Substitutions in a nanobody designed against enoyl-CoA hydratase

The target is an enoyl-CoA hydratase from Alphaproteobacteria: MQEQKLYGRRDGAVGHLVFNNPAKLNAVSLDMWDSFVSILKDFDADPEIRCLVVSGAGGKAFVSGADISKFESERANAEAQVRYDAISKEGYESLYNFSKPTIAKITGYCIGGGMNLAACCDLRYSNEGARFGVPAAKLGLGYGFLRIERFSRIVGLPRAMEFLFTAKQYSSKEAYDMGLVHGVAADAELDAMVDGITGAIAQNAPLTIALAKAAAREIAKPESKQDHKKLEKMAVACFDSEDFKEGRRAFMEKRKPMFKGR

The starting nanobody, numbered sequentially along its chain, is: QLQLVESGGGLVQAGGSMRLSCAASGTGDDPYMGWHRQAPGKQRELVAKIRGGSPTYDDSVKGRFTISRDNTKNTVYLQMNSLKVEDTAVYYCAAFDTVTTGRLYWGQGTQVTVSS

Predicted starting complex, target first:
Amino acid sequence: MQEQKLYGRRDGAVGHLVFNNPAKLNAVSLDMWDSFVSILKDFDADPEIRCLVVSGAGGKAFVSGADISKFESERANAEAQVRYDAISKEGYESLYNFSKPTIAKITGYCIGGGMNLAACCDLRYSNEGARFGVPAAKLGLGYGFLRIERFSRIVGLPRAMEFLFTAKQYSSKEAYDMGLVHGVAADAELDAMVDGITGAIAQNAPLTIALAKAAAREIAKPESKQDHKKLEKMAVACFDSEDFKEGRRAFMEKRKPMFKGR
Amino acid sequence: QLQLVESGGGLVQAGGSMRLSCAASGTGDDPYMGWHRQAPGKQRELVAKIRGGSPTYDDSVKGRFTISRDNTKNTVYLQMNSLKVEDTAVYYCAAFDTVTTGRLYWGQGTQVTVSS
């Protein structure tokens, strides 16, 4: 079997994006970002896909950061570093701005770039053995403002500072207690827990969910940059949708609604 | 707390059929219901699931097993045909409760033994 380091697959209404470089703890190299963006575009365009799950293969890591074996070729000087930052930023932004719900399913190490990927997702669930950390201070690596801002919105600025200043690793229990992950499960139960979450999402009205996510993205902006007109149009689209008619009909008929996203 | 009660297990000859049932005490609106199994010395593995009305099967059972649910009884079924000795395991029902807890629940399991 030809092993791809990054691939997409479908499981009903769920798109899966899988980091598959387990020999290197699913470290990310520059050559993977084009595929990353392409897979996300395909899932975003597919009306049958209601949400995205991001995961790492092999059981030992979600993502453990950049591929160190490529460090000298990709990040050797200031110009190479600027190109690296631009390409990787496009990848992270494509995930952050994905229009449908995103779930990080975290097994094992979630380190460095893995933390940024997880922070770009809407929801995070992990196994009990997961470990979380940002080792930038141990490497002398500058950690960018946008990454810090997003992380601090999840765990609060004081907890984000502890992560960054100490560079320590945190357990799944500590991650749950600080609000980094929404839930923790035993290894044999994590897939079913995430299937339950994605099942709930897939049952619900896609336009309503899209509005909620769009609002969350506007809330993250300075007030003067918020696009309330867009949100109002999306809300009207929900009221005018066939899904709203179906939701009301199903409620009156005491049956499960069948939402189609229109 | 959601309770799941499995039934229908037992002894069957290879090539035979068996139907498992799992009754849930919830509202019948669960977004996920599934069957998992654990053979001796192995980890629990997915057999079949229904998520958002869409069934999914493990490759080892495709074409032989069918999962279905009756929302009026809040019950999920696993119809198992063309059974093999390798299908011998404890079968567990799982369901996700969106109404009260937002958590995954498991039944106590039912033994299925396929004799040659």

All structures and binding outcomes described here are computed predictions, and none comes from an assay.

The first candidate carries Phe96Leu, in the binder's CDR3 loop. In the starting nanobody, which serves as the initial working design, the phenylalanine lies against Gly196 and Ile197 of a target helix. Phe96Leu probably leaves the binder holding the target far less tightly. No reliable bound arrangement emerges, and Phe96 stays. A glycine leaves the helix backbone exposed, and a flat ring may cover that surface better than a branched side chain.

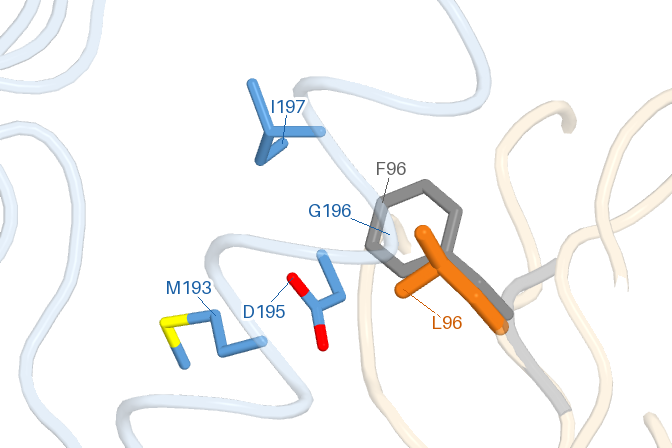
Phe96Leu overlaid on the working design's pose, with the old side chain in gray, the new one in orange, and target Met193, Asp195, Gly196 and Ile197 in blue. Only one of the repeated predictions is pictured each time, with dashes for its possible hydrogen bonds; the description keeps to bonds found in a majority of the models.

Asp30Thr alters a CDR1 residue that only grazes target Gln203 and Lys256. After this substitution, the binder is expected to show roughly the same affinity as the working design. Thr30 keeps a faint contact with Lys256, while binder Asp29 gains a salt bridge to that lysine and binder Leu104 meets target Glu189. The neighboring aspartate may make up for the lost charge. The substitution is not carried forward.

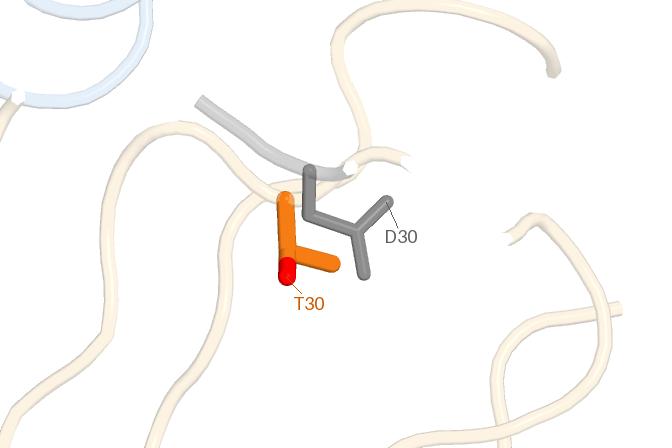
Asp30Thr, with no target residue near enough to be drawn.

Pro31Ala, also in CDR1, replaces a proline that rests against target Gly199, Ala200 and Gln203. With the working design as the baseline, it sharply lowers predicted affinity. The variant cannot be placed on the target with confidence, so proline remains. Alanine offers less contact surface and less backbone restraint, and either difference could matter.

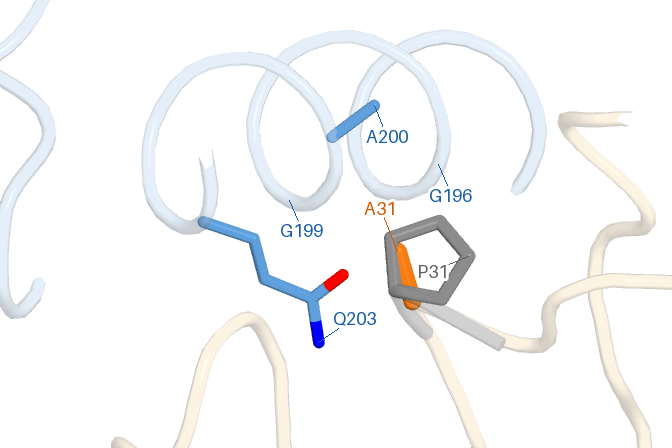
Pro31Ala beside target Gly196, Gly199, Ala200 and Gln203.

Gly52Thr adds a side chain in CDR2, where the glycine has no lasting contact with the target. This variant's affinity probably sinks far below that of the working design. Its binding geometry is uncertain, and it is set aside. Threonine branches right next to the backbone, so it may crowd the target or strain the loop.

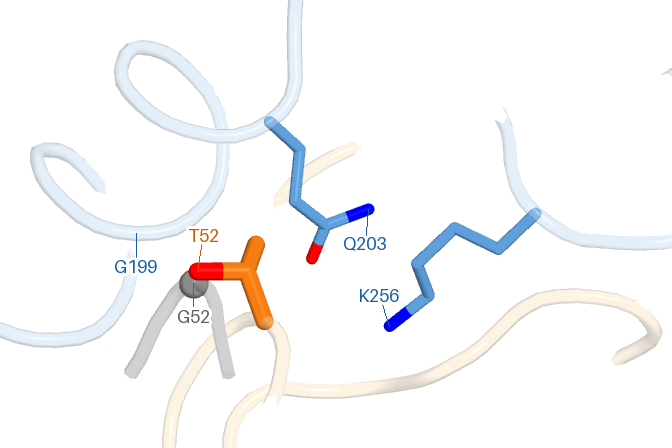
Gly52Thr superimposed on the working design's pose, near target Gly199, Gln203 and Lys256.

Leu104Trp enlarges a CDR3 residue that sits against target Ala192. When it is introduced, the complex is predicted to be much weaker. There is no dependable model of the tryptophan's contacts, but its broad, rigid ring may fit poorly where leucine meets the helix. The working design keeps Leu104.

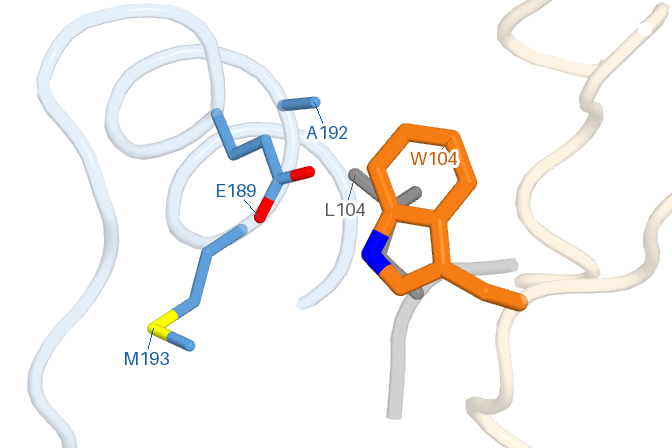
Leu104Trp with target Glu189, Ala192 and Met193.

Pro31Leu puts a longer hydrophobic side chain in place of the proline that contacts target Gly199, Ala200 and Gln203. The substitution is predicted to leave the nanobody binding far less tightly. No convincing complex is found, and the candidate is dropped. Since leucine fares badly as alanine does, a shortage of nonpolar surface is unlikely to explain both results, and loop shape becomes the more plausible cause.

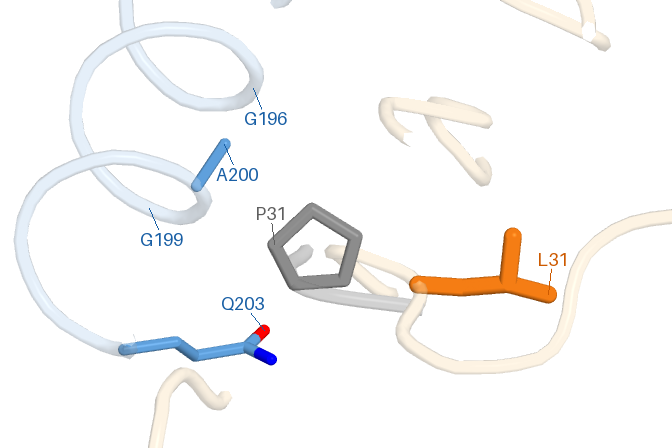
Pro31Leu laid over the working design's pose, with target Gly196, Gly199, Ala200 and Gln203.

Leu104Phe exchanges the leucine next to target Ala192 for an aromatic residue smaller than tryptophan. After this change, the binder is expected to show a large loss in affinity relative to the working design. Its position on the target is unresolved, and leucine is retained. Both aromatic replacements are hydrophobic, which suggests that size or shape also matters here.

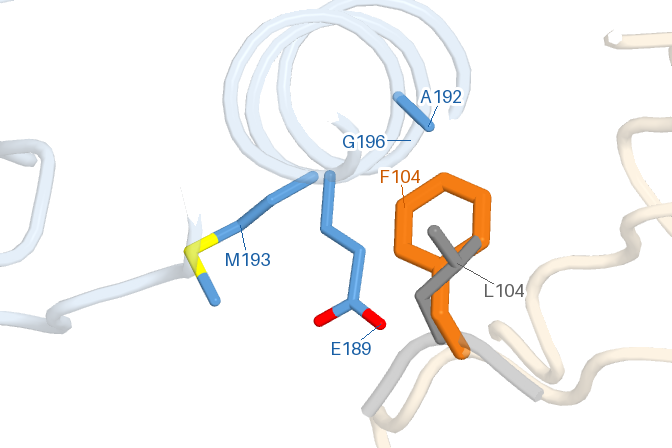
Leu104Phe near target Glu189, Ala192, Met193 and Gly196.

Pro31Gly removes altogether the side chain that lies against target Gly199, Ala200 and Gln203. Taking the working design as the baseline, it raises predicted affinity. Gly31 only brushes Gly199 and Gln203, but binder Asp29 gains a salt bridge to target Lys256, and binder Arg51 trades packing against target Thr198 for a hydrogen bond to it. Proline and glycine both suit certain turns better than alanine or leucine, and glycine's extra freedom may let the neighboring residues settle more favorably. Pro31Gly enters the working design.

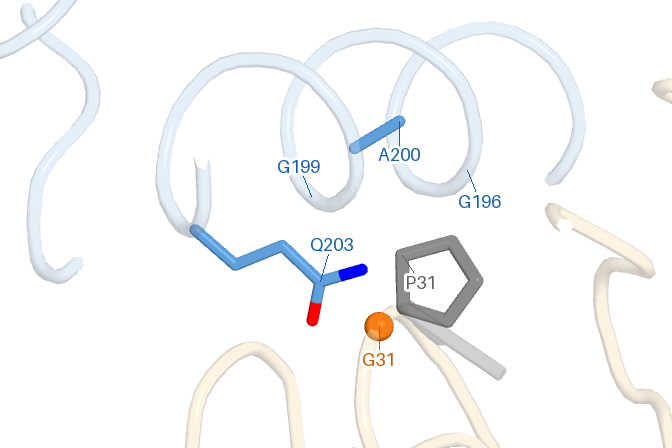
Pro31Gly opposite target Gly196, Gly199, Ala200 and Gln203.

Asp30Leu, made alongside Gly31, places a hydrocarbon side chain where the aspartate lightly contacts target Gln203 and Lys256. The variant's predicted affinity falls far below that of the working design. It yields no trustworthy bound structure and is not kept. Given that threonine is tolerated in the starting nanobody, this position may need a polar group suited to water and to the polar target residues nearby.

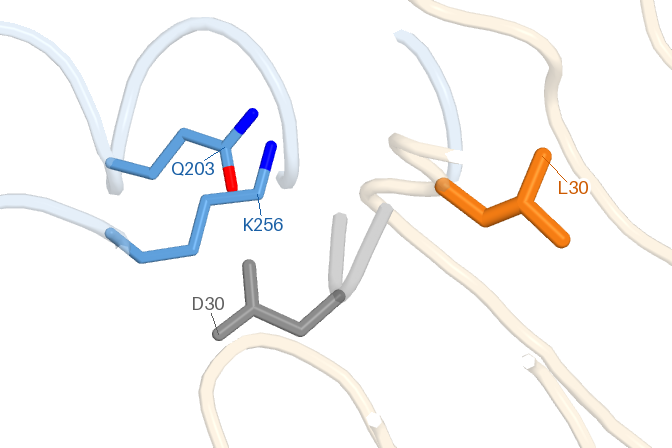
Asp30Leu overlaid on the working design's pose, beside target Gln203 and Lys256.

Phe96Leu is now made in the Gly31 background, where the ring still covers target Gly196 and Ile197. With leucine introduced, the modelled complex is much weaker. Once more the binder has no well-defined placement, and Phe96 stays. The change in CDR1 apparently does not relieve the dependence on this CDR3 ring.

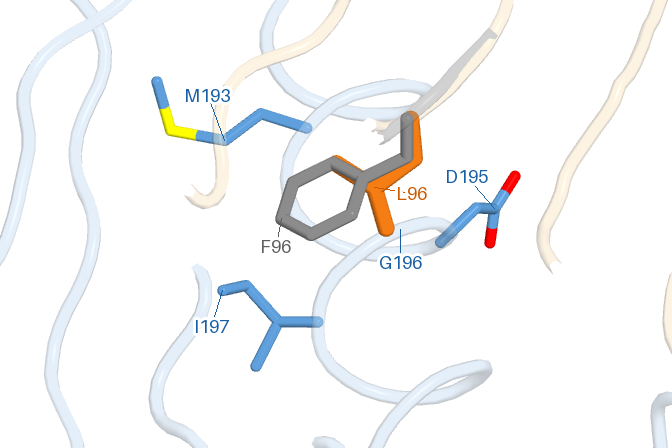
Phe96Leu superimposed on the Gly31 design's pose, with target Met193, Asp195, Gly196 and Ile197.

Phe96Asn replaces the same ring, over target Gly196 and Ile197, with a small polar amide. This probably leaves the nanobody binding much less tightly than the working design does. The asparagine's contacts cannot be assigned reliably, and the candidate is discarded. Neither a smaller nonpolar residue nor a smaller polar one stands in for phenylalanine, consistent with a need for a broad hydrophobic face.

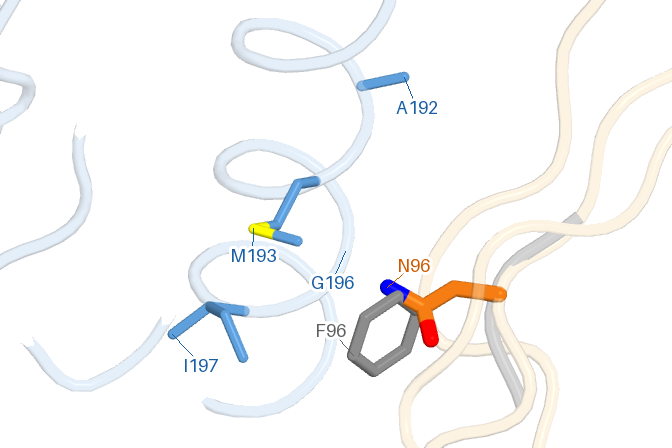
Phe96Asn with target Ala192, Met193, Gly196 and Ile197.

Gly52Ala adds a methyl group to the CDR2 glycine, which makes no persistent target contact. After this substitution, the binder is predicted to gain affinity over the working design. Ala52 nestles against target Ala202, and binder Arg51 recovers its packing against target Thr198. A methyl group may fill a space too small for threonine, although threonine was tested with Pro31 present, so the comparison is imperfect. Gly52Ala joins Pro31Gly in the working design.

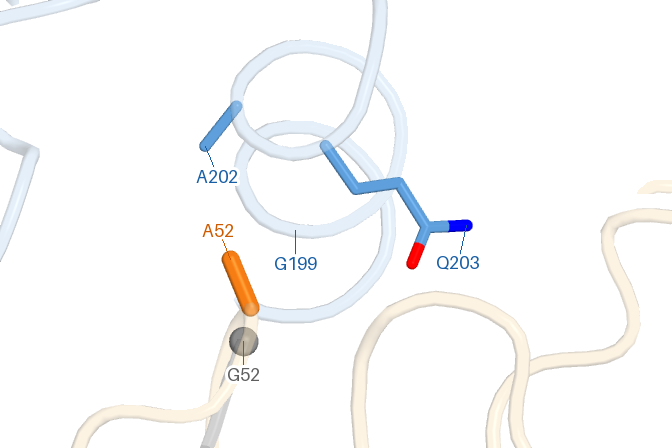
Gly52Ala next to target Gly199, Ala202 and Gln203.

Asp30Leu is next combined with Gly31 and Ala52, in a design whose aspartate still skims target Gln203 and Lys256. Against this baseline, it greatly lowers computed affinity. This time the contacts can be read: Leu30 stays in slight contact with the same residues, and binder Asp29 gains a hydrogen bond to Gln203. These contacts do not explain the loss, though placing a nonpolar group in polar surroundings may contribute. Asp30 is retained.

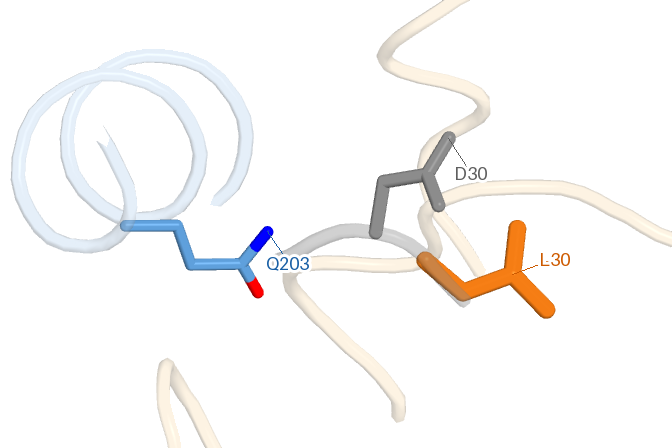
Asp30Leu beside target Gln203.

Gly102Phe introduces a large aromatic side chain in CDR3, at a glycine with no stable contact to the target. The variant's affinity probably rises above that of the working design. Phe102 lies against target Ile197 and Ala200, while a salt bridge between binder Arg44 and target Glu189 disappears. Because binder Phe96 also contacts Ile197, the new ring plausibly extends an existing hydrophobic patch by enough to outweigh the lost charge pair. Gly102Phe is carried forward with Pro31Gly and Gly52Ala.

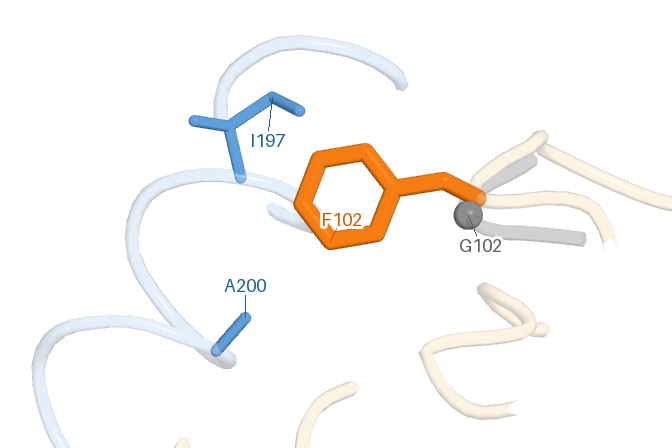
Gly102Phe with target Ile197 and Ala200.

Arg51Tyr changes a CDR2 arginine that forms salt bridges with target Asp11 and Asp195 and hydrogen bonds with Thr198 and the backbone of Asp11. The arginine also lies along target Val14, Asp195, Thr198 and Gly199. When tyrosine takes its place, the predicted complex is far weaker. Tyr51 makes a hydrogen bond to Asp11 and rests against Asp11, Val14 and Asp195, and binder Tyr32 gains contact with target Ala192. A neutral ring cannot reproduce the salt bridges, however, and their loss is the likely cost. Arg51 stays.

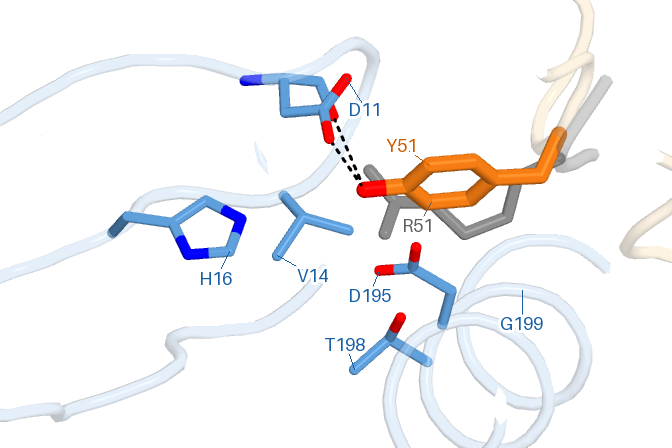
Arg51Tyr among target Asp11, Val14, His16, Asp195, Thr198 and Gly199.

Leu104Lys puts a flexible, positively charged side chain in place of the leucine that meets target Ala192. It is expected to leave the binder holding the target far less tightly. No credible bound geometry is obtained, and the substitution is rejected. Acidic target residues lie nearby, but an opposite charge does not appear to be enough. Together with the aromatic variants, this suggests that the site prefers leucine's compact, nonpolar shape.

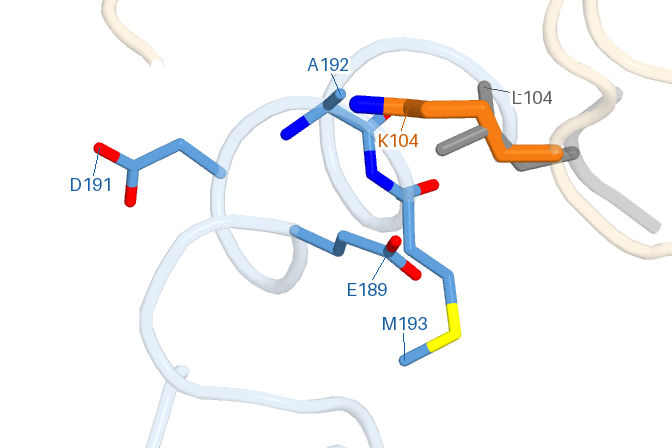
Leu104Lys laid over the working design's pose, near target Glu189, Asp191, Ala192 and Met193.

The best design of the series is Pro31Gly/Gly52Ala/Gly102Phe. It is predicted to bind far better than the starting nanobody, and its interface is modelled with moderate confidence. Its sequence is: QLQLVESGGGLVQAGGSMRLSCAASGTGDDGYMGWHRQAPGKQRELVAKIRAGSPTYDDSVKGRFTISRDNTKNTVYLQMNSLKVEDTAVYYCAAFDTVTTFRLYWGQGTQVTVSS

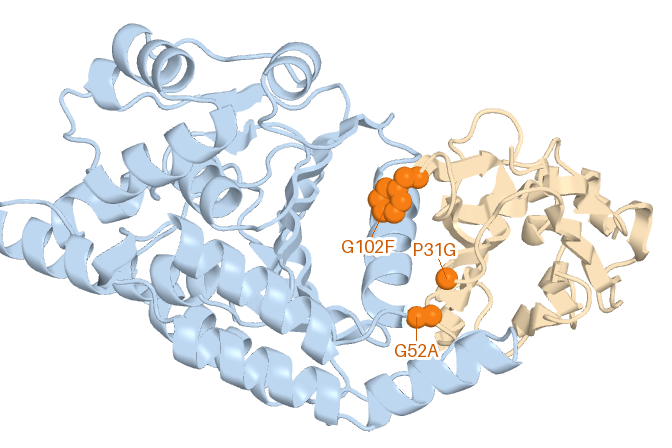
The whole complex, with the target in pale blue, the binder in pale orange and the Pro31Gly/Gly52Ala/Gly102Phe positions as orange spheres.

For this target, the predictions favor a binder that covers the helical surface from Ala192 to Gln203 and matches the charges on and around it. Positive side chains at binder Lys49 and Arg51 pair with target Asp11 and Asp195, supported by a hydrogen bond from binder Thr56 to Asp11. Aromatic rings at binder positions 96 and 102 cover target Gly196, Ile197 and Ala200, while leucine at 104 suits target Ala192 and alanine at 52 suits target Ala202. Binder Tyr32 and Thr98 add contacts along the helix, and framework Trp106 engages target Glu189, though these positions, like 29, 49 and 56, were not varied.

In CDR1, the predictions favor glycine at 31 and a polar residue at 30. In the final model, binder Asp29 and Asp30 both pair with target Lys256. The changes to avoid on this evidence are leucine at 30, alanine or leucine at 31, tyrosine in place of the charged Arg51, branched threonine at 52, loss of the ring at 96, and aromatic residues or lysine at 104.